# Substitutions in an antibody Fv against ribosomal protein uS17

Target, bacterial small ribosomal subunit protein uS17: MSSAANPARGSRKSEIGVVTSDKTAKTRRVEIDRLVSHPKYGKFQRRRTVAIAHDEEQISHAGDLVEIVETRPISKTKHWRVVRVIRSSASASDQADS

Starting Fv, numbered sequentially along each chain: VH: EVQLVESGGGLVQPGGSLRLSCAASGFDLYFHIIHWVRQAPGKGLEWVGWILSRYSFTDYADSVKGRFTISADTSKNTAYLQMNSLRAEDTAVYYCARGSGEDDYWGQGTLVTVSS VL: DIQMTQSPSSLSASVGDRVTITCRASQDVYYFLAWYQQKPGKAPKLLIYSIDNLASGVPSRFSGSGSGTDFTLTISSLQPEDFATYYCQQDYTGRWTFGQGTKVEIK

Co-folded model of the target and the binder:
């Protein structure tokens, strides 16, 4: 079977985020939280970005910490691929809640 | 420039505790996975665990789970490895490292010796 | 966890020799395979990331290849500064695992 996702030659950015929806078999909603400085006043602001990612091998599930890479558009909104699961929500059951 | 500096190593008796520090500079630790890796004298590399402060997520090698805790103080841009119930097999040089990619960043390591 | 098995554990070679080190993963690690060089008393240094990409500043005599579970590090013409210990490493699961290391010594 092919790999989970190999970035296309000339790949763009990768991001790390949490899967918030896995309702569709090969589509994942991934939330990426960042802390960015305000360009004018230097004050930090939380920025939440949502990426819709393709998960061909269905390796990720809601709650997982994943890496996604930008890729050529798979569909109108799907410009990302899940390339790995960094932390499974199942293994998170060994830690304190939250 | 990106730098990681470990400190806090030393001699400790079995059953004791020790806290190591990994001071980061040149980048914001909050956004990057920081790994701890150890190397016993004359032996290979063994992954210990990691922290991603952004989500307060950690993971640990089975050999240290329950005894070691990784934390961070993002206001000091520093990660910590709290080691409890230390054993002779925990004797090693401890490195902190920022993940792989085109470039890696490792500290110089800090020696922990667990001996009576 | 994913086990990484390196071969050989050590080798002796002369300057100019072609050196090949192999690494086998217990399961598919896709592109999340790296090679590190370590000299005594120093931290590991990344040589190869994502199977076959040279890290910054690494000479072109180093190359990586492989796929799935079988990977190879090649040094096309060994230089005096290449006598070191080499480790393969997977980062697919986020839980890094390393091969046991291959010590390359001068003959």

The structures and binding effects described here, however plausible, were computed rather than measured.

## Step 1: CDR-H2 and CDR-L1

The binder was modified through heavy F57W/T58L and light Y30L/F32S, and its predicted affinity fell sharply. Heavy Phe57 had rested against target Val18, Leu65 and Arg87, and heavy Thr58 had hydrogen-bonded to Arg87 through its backbone. Light Tyr30 had met target Ala4, while light Phe32 covered Val83 and Arg84. No reliable pose emerged to single out a cause, and the starting design remained the parent, the best so far.

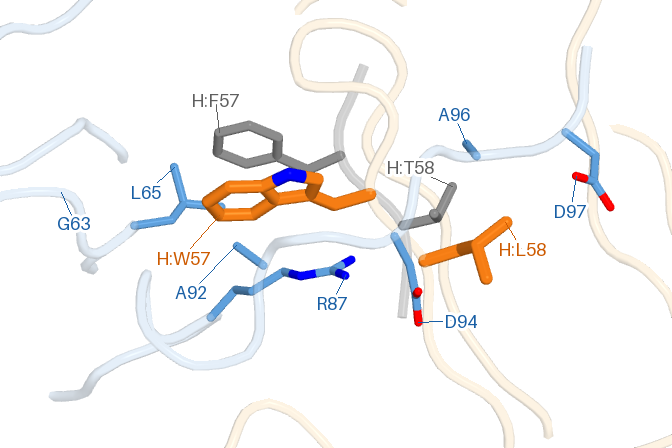
Heavy F57W/T58L near target Leu65 and Arg87, with old side chains gray, new ones orange and target residues blue. These views use one predicted model apiece and draw its polar contacts as dashes; the discussion ignores those that don't recur across predictions.

## Step 2: CDR-H1, CDR-H2 and CDR-L1

For heavy Y30L/T58S and light Y31F/F32M, predicted binding was far lower. The set altered heavy Tyr30 against target Leu35 and light Tyr31 against target Asn6 and Pro7, and again replaced heavy Thr58 and light Phe32. Lost aromatic packing may have mattered, but the variant could not be placed with confidence and was dropped.

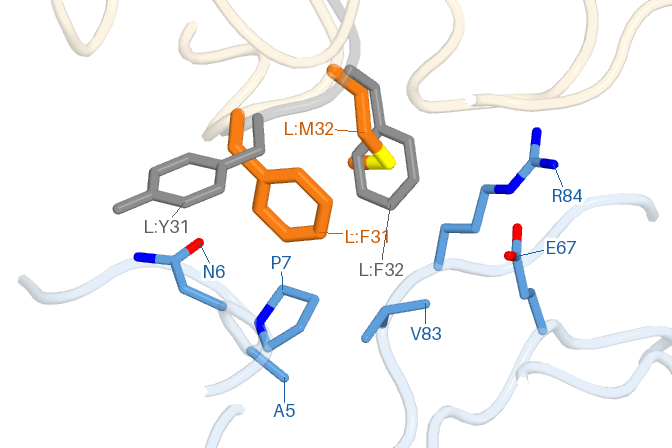
Light Y31F/F32M, overlaid on the parent's pose, near target Asn6, Pro7, Val83 and Arg84.

## Step 3: CDR-H1 and CDR-H3

Under heavy F31E/D104S, predicted affinity moved upward. Heavy Phe31 had lain against target Arg34 and Leu35; glutamate instead formed a salt bridge with Arg34 and a hydrogen bond to the Leu35 backbone, plausibly suiting this charged edge. Heavy position 104 made no lasting contact either way. Heavy Trp50 also reached target Leu65, and heavy Arg54 bonded to the target Ile16 backbone. Both substitutions were carried forward.

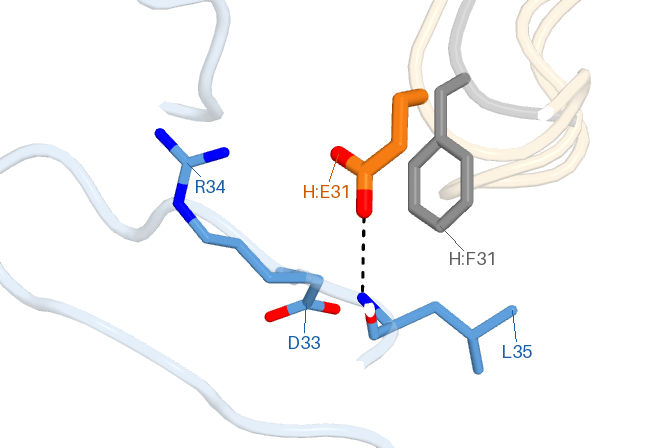
Heavy F31E beside target Asp33, Arg34 and Leu35.

## Step 4: CDR-H2, CDR-L2 and CDR-L3

According to the prediction, heavy R54Q and light S50D/D91Y/Y92M made the binder much worse at holding the target. Heavy Arg54 had bonded to the target backbone at Ile16 and Asp33, and light Ser50 had grazed target Asn6. Light Asp91 and Tyr92 had held target Arg84 by a salt bridge and packing, respectively. Changing both may have loosened that grip, though no dependable pose showed it. The parent stayed.

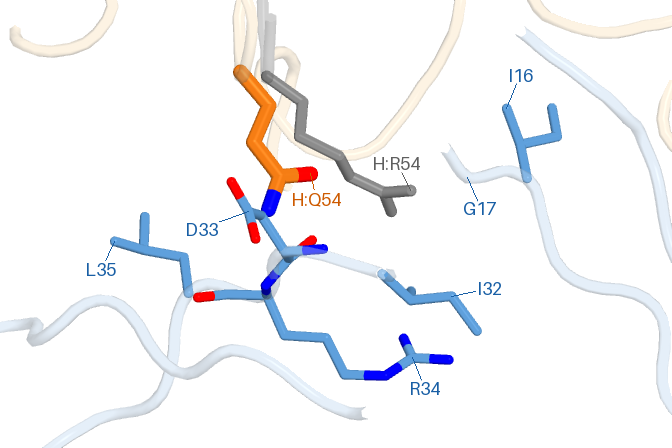
Heavy R54Q, overlaid on the parent's pose, near target Ile16, Asp33 and Arg34.

## Step 5: CDR-H1 and CDR-H3

Heavy D28E/I33F/S100L/G101F modified the binder, and its predicted affinity rose. Heavy Phe33 kept isoleucine's contacts with target Ile16 and Ile86 and added Leu65, suggesting that a ring filled this hydrophobic patch better. The longer heavy Glu28 reached target Phe44, heavy Phe101 brushed target Glu67, and heavy Leu100 found no steady partner. No substitution could be credited alone, and all four entered the parent.

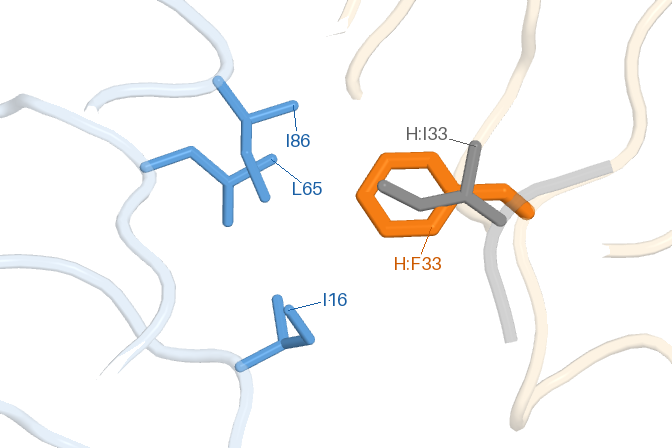
Heavy I33F among target Ile16, Leu65 and Ile86.

## Step 6: CDR-H2 and CDR-L1

For heavy Y55R/F57M and light Y30R/Y31H, predicted binding was about steady. Heavy Arg55 gave up tyrosine's packing on target Gly17 and Leu65 but formed a salt bridge with Asp33, while heavy Met57 lacked phenylalanine's contact with target Val18. Light Arg30 paired with target Glu57, and light His31 lost the target's N-terminal segment. New charge pairs perhaps offset lost packing. Nothing was carried forward.

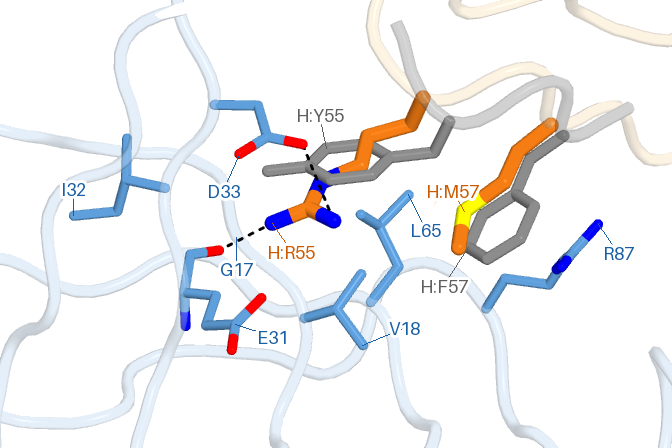
Heavy Y55R/F57M near target Val18, Asp33, Leu65 and Arg87.

## Step 7: CDR-H1, CDR-H3 and CDR-L1

Under heavy F33I/F101G/S104D and light F32Y, predicted affinity moved downward. The heavy substitutions restored starting residues, and heavy Ile33 retained only target Ile86, losing Ile16 and Leu65. Light Tyr32 gained a hydrogen bond to target Glu67 but left Val83. Thinner hydrophobic contact was a plausible cause, and the parent was kept.

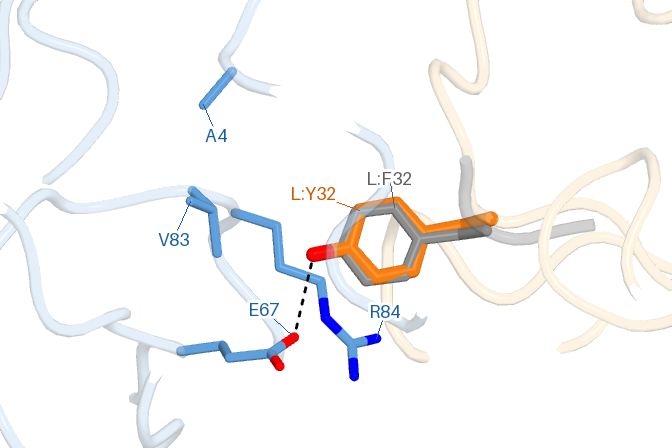
Light F32Y near target Glu67, Val83 and Arg84.

## Step 8: CDR-L2 and CDR-L3

Light I51N/G94R was predicted to make the binder far worse at holding the target. Light Ile51 had no regular contact, whereas light Gly94 lay just beside target Arg84 and Ile86. Arginine there could have brought crowding and charge repulsion, but the pose was too uncertain to tell. The pair was discarded.

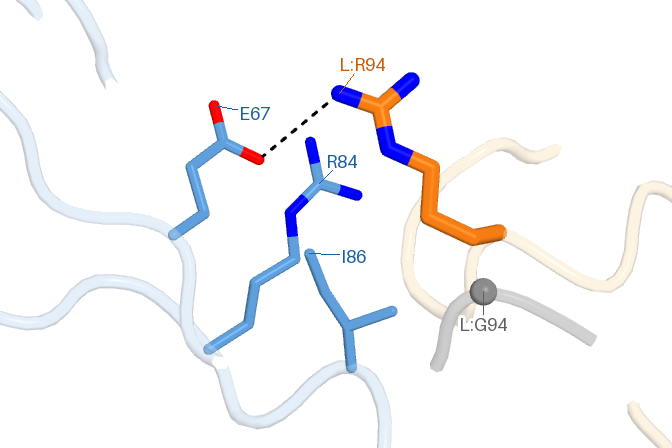
Light G94R near target Glu67, Arg84 and Ile86.

## Step 9: CDR-H2 and CDR-H3

When the binder was modified through heavy F57Y/S104D, its predicted affinity fell steeply. Tyrosine added a hydroxyl to a ring that had met target Val18 and Leu65, possibly a poor fit for that nonpolar surface. Heavy Ser104 had no lasting contact, but its reversion could have acted indirectly. No trustworthy pose separated these explanations, and the parent stood.

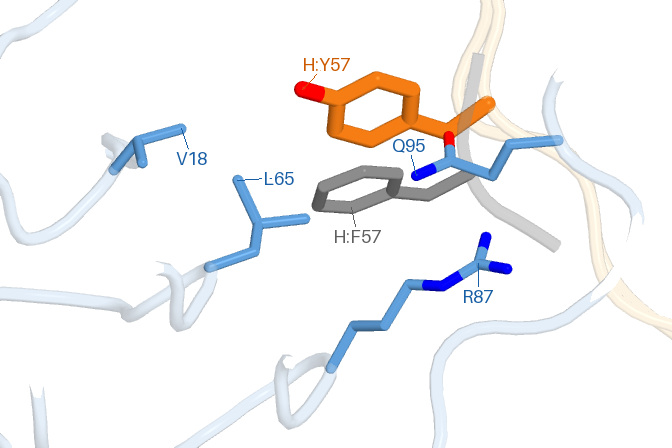
Heavy F57Y near target Val18, Leu65 and Arg87.

## Step 10: CDR-H2, CDR-L2 and CDR-L3

For heavy Y55F/F57I and light D52T/D91H, predicted binding was much lower. Heavy position 55 lost its hydroxyl where tyrosine had bonded to the target backbone at Glu31 and Asp33, and heavy position 57 lost its ring. The light substitutions removed the acids paired with target Arg9 and Arg84. These losses may have compounded, although the pose was unresolved. The set was dropped.

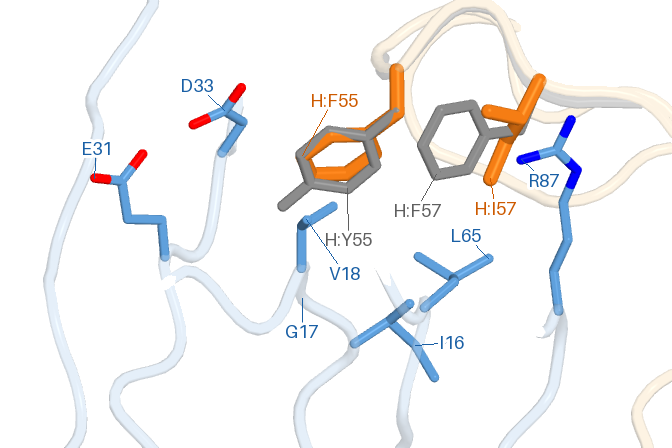
Heavy Y55F/F57I, overlaid on the parent's pose, near target Val18, Glu31, Asp33 and Leu65.

## Step 11: CDR-H2 and CDR-L3

Under heavy T58W and light Y92V, predicted affinity moved far downward. Heavy Trp58 preserved the backbone bond to target Arg87 and added packing on Gln95. Light Val92, however, only skimmed target Arg84, where tyrosine had packed, and heavy Phe57 lost target Val18. These shifts did not fully explain so large a drop. The parent was retained.

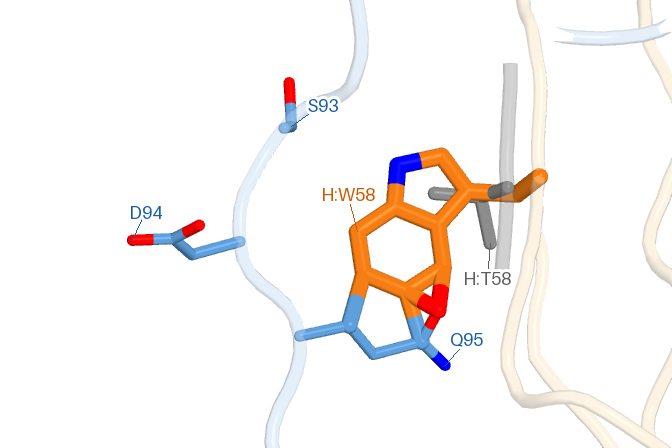
Heavy T58W near target Ser93, Asp94 and Gln95.

## Step 12: CDR-L2 and CDR-L3

According to the prediction, light I51W/G94D left the binder much worse at holding the target, with no credible pose. Even an acid near target Arg84 did not help this pair. Light position 94 may have needed glycine's small size or flexibility, though light Ile51, outside the interface, had also changed both times. Neither substitution was kept.

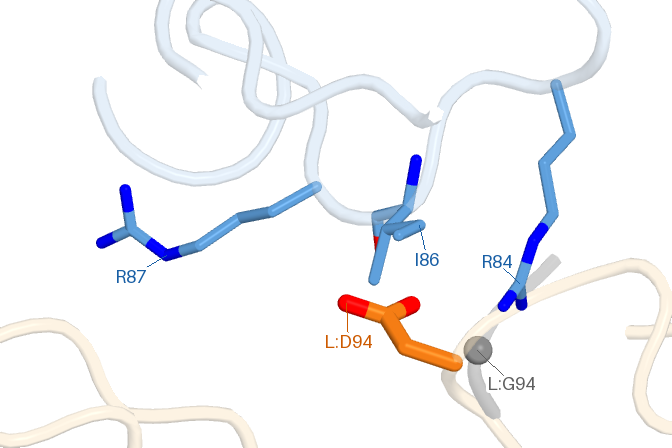
Light G94D, overlaid on the parent's pose, near target Arg84, Ile86 and Arg87.

## Step 13: CDR-H1, CDR-H2 and CDR-L3

Heavy Y30H/E31Q/R54L and light D91L modified the binder, and its predicted affinity held roughly steady. Heavy His30 kept target Leu35 but lost Arg46. Heavy Gln31 and light Leu91 gave up the salt bridges to target Arg34 and Arg84, so neither seemed indispensable. Heavy Leu54 perhaps compensated by packing against target Asp33 and Leu35 and removing a positive charge near Arg34. The parent was unchanged.

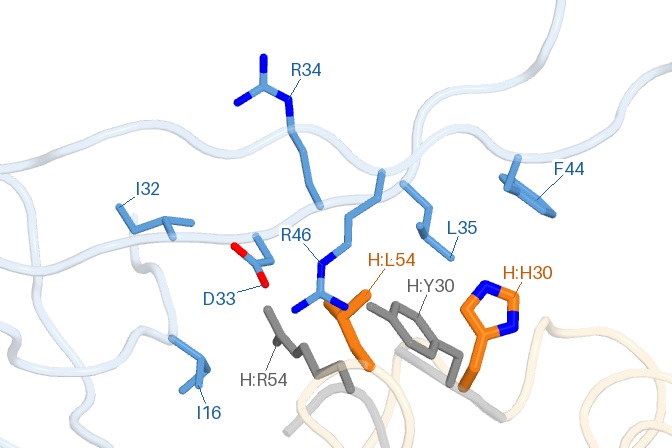
Heavy Y30H/R54L near target Asp33, Arg34, Leu35 and Arg46.

## Step 14: CDR-H2 and CDR-L3

For heavy R54K and light Y92R, predicted binding was essentially steady. Heavy Lys54 kept the backbone bond to target Asp33 and no longer sat close to Arg34, while heavy Tyr55 took over the bond to target Ile16. Light Arg92 made only glancing contact with target Arg84, and heavy Glu31 lost its salt bridge. Gains and losses may have cancelled, and the pair was set aside.

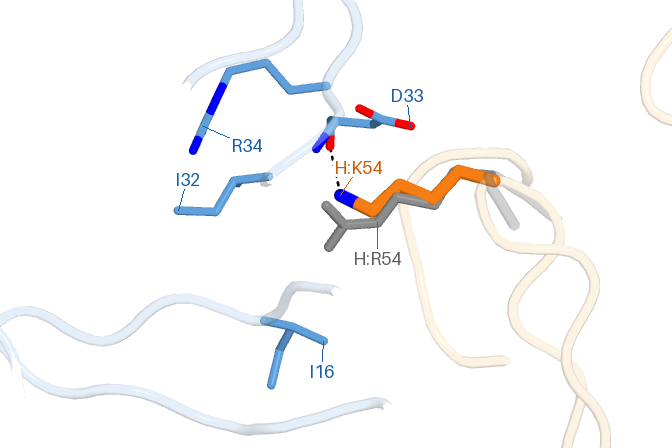
Heavy R54K near target Ile16, Asp33 and Arg34.

## Step 15: CDR-H2, CDR-L2 and the light framework

Under heavy R54K/F57M and light Y49F/I51V, predicted affinity moved upward. Heavy Lys54 again held target Asp33 without crowding Arg34, this time with light Tyr92 intact. Flexible heavy Met57 kept target Val18, Leu65 and Arg87, and heavy Tyr55 packed against and bonded to target Ile16. Light Phe49 lost tyrosine's contact with target Ala8, light Val51 made none, and heavy Glu31 lost its salt bridge. A better-seated CDR-H2 was a possible explanation, and all four were carried forward.

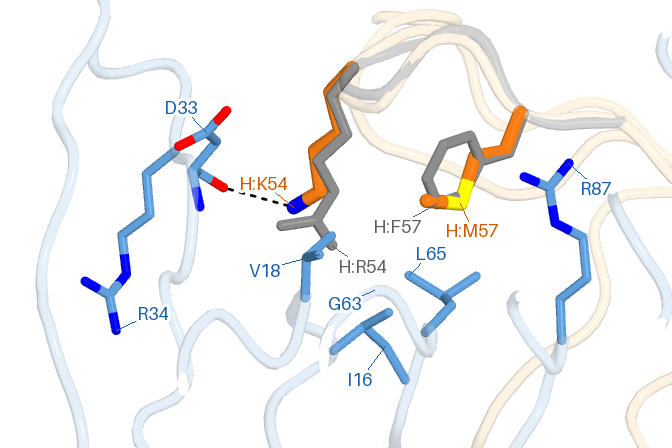
Heavy R54K/F57M near target Val18, Asp33, Leu65 and Arg87.

## Step 16: CDR-H2, CDR-L1 and CDR-L2

Heavy L52D/K54T and light F32I/D52R were predicted to make the binder far worse at holding the target. Heavy Asp52 put a charge where leucine had met target Leu65, and heavy Thr54 shortened the side chain at target Asp33. Light Ile32 removed the ring over target Val83 and Arg84, and light Arg52 reversed the charge near target Arg9. Any could have hurt, but no firm pose emerged. The parent stayed.

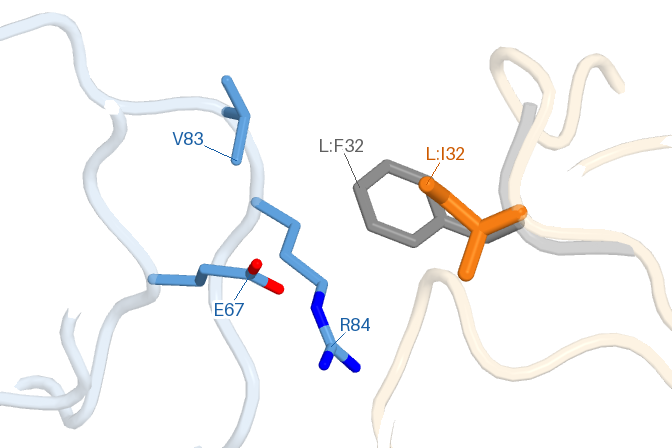
Light F32I, overlaid on the parent's pose, near target Glu67, Val83 and Arg84.

## Step 17: CDR-H2 and CDR-L1

The binder was modified through heavy Y55E and light Y31H, and its predicted affinity fell. Heavy Glu55 kept target Val18 and Leu65 but lost tyrosine's backbone bonds and put a like charge beside Asp33. Light His31 again lost the N-terminal segment, and the pose shifted. Since that histidine had been tolerated alongside heavy Arg55 in step 6, repulsion from target Asp33 was a reasonable suspect. The pair was not kept.

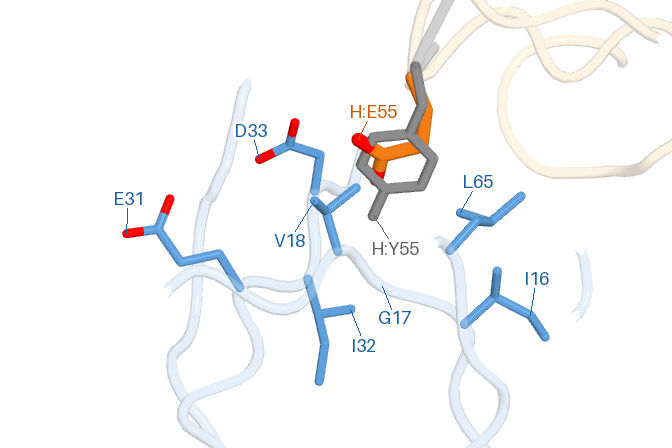
Heavy Y55E near target Ile16, Val18, Asp33 and Leu65.

## The resulting design and the target's preferences

The best design came from step 15 and carried heavy D28E/F31E/I33F/R54K/F57M/S100L/G101F/D104S and light Y49F/I51V. It was predicted to bind far better than the start, with a confidently modelled interface.

Final sequence: VH: EVQLVESGGGLVQPGGSLRLSCAASGFELYEHFIHWVRQAPGKGLEWVGWILSKYSMTDYADSVKGRFTISADTSKNTAYLQMNSLRAEDTAVYYCARGLFEDSYWGQGTLVTVSS VL: DIQMTQSPSSLSASVGDRVTITCRASQDVYYFLAWYQQKPGKAPKLLIFSVDNLASGVPSRFSGSGSGTDFTLTISSLQPEDFATYYCQQDYTGRWTFGQGTKVEIK

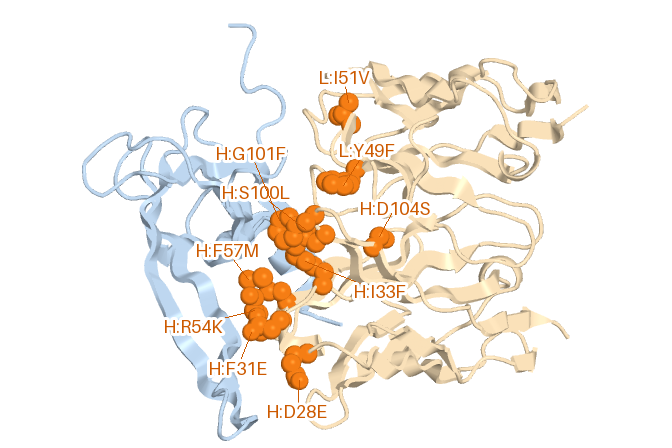
The whole final complex, with the target pale blue, the binder pale orange and side chains that differ from the start as orange spheres.

The predictions favored hydrophobic coverage of target Ile16, Val18, Leu65 and Ile86, supplied by heavy Phe33, Trp50, Leu52, Tyr55, Met57 and, in the final model, Leu100. Along the neighboring edge, they favored side chains able both to pack and to hydrogen-bond: heavy Lys54 and Tyr55 at target Asp33, heavy Glu31 at target Leu35, and heavy Tyr30 at target Arg46. On the light chain, aromatic Phe32 and Tyr92 joined acidic Asp91 around target Arg84, while Tyr31 covered target Asn6 and Pro7. Individual salt bridges appeared negotiable.

The predictions disfavored acids at heavy positions 52 and 55, tyrosine or tryptophan at heavy 57, and replacement of light Phe32 or Gly94. Each was tried only alongside other substitutions, so these cautions remained inferences.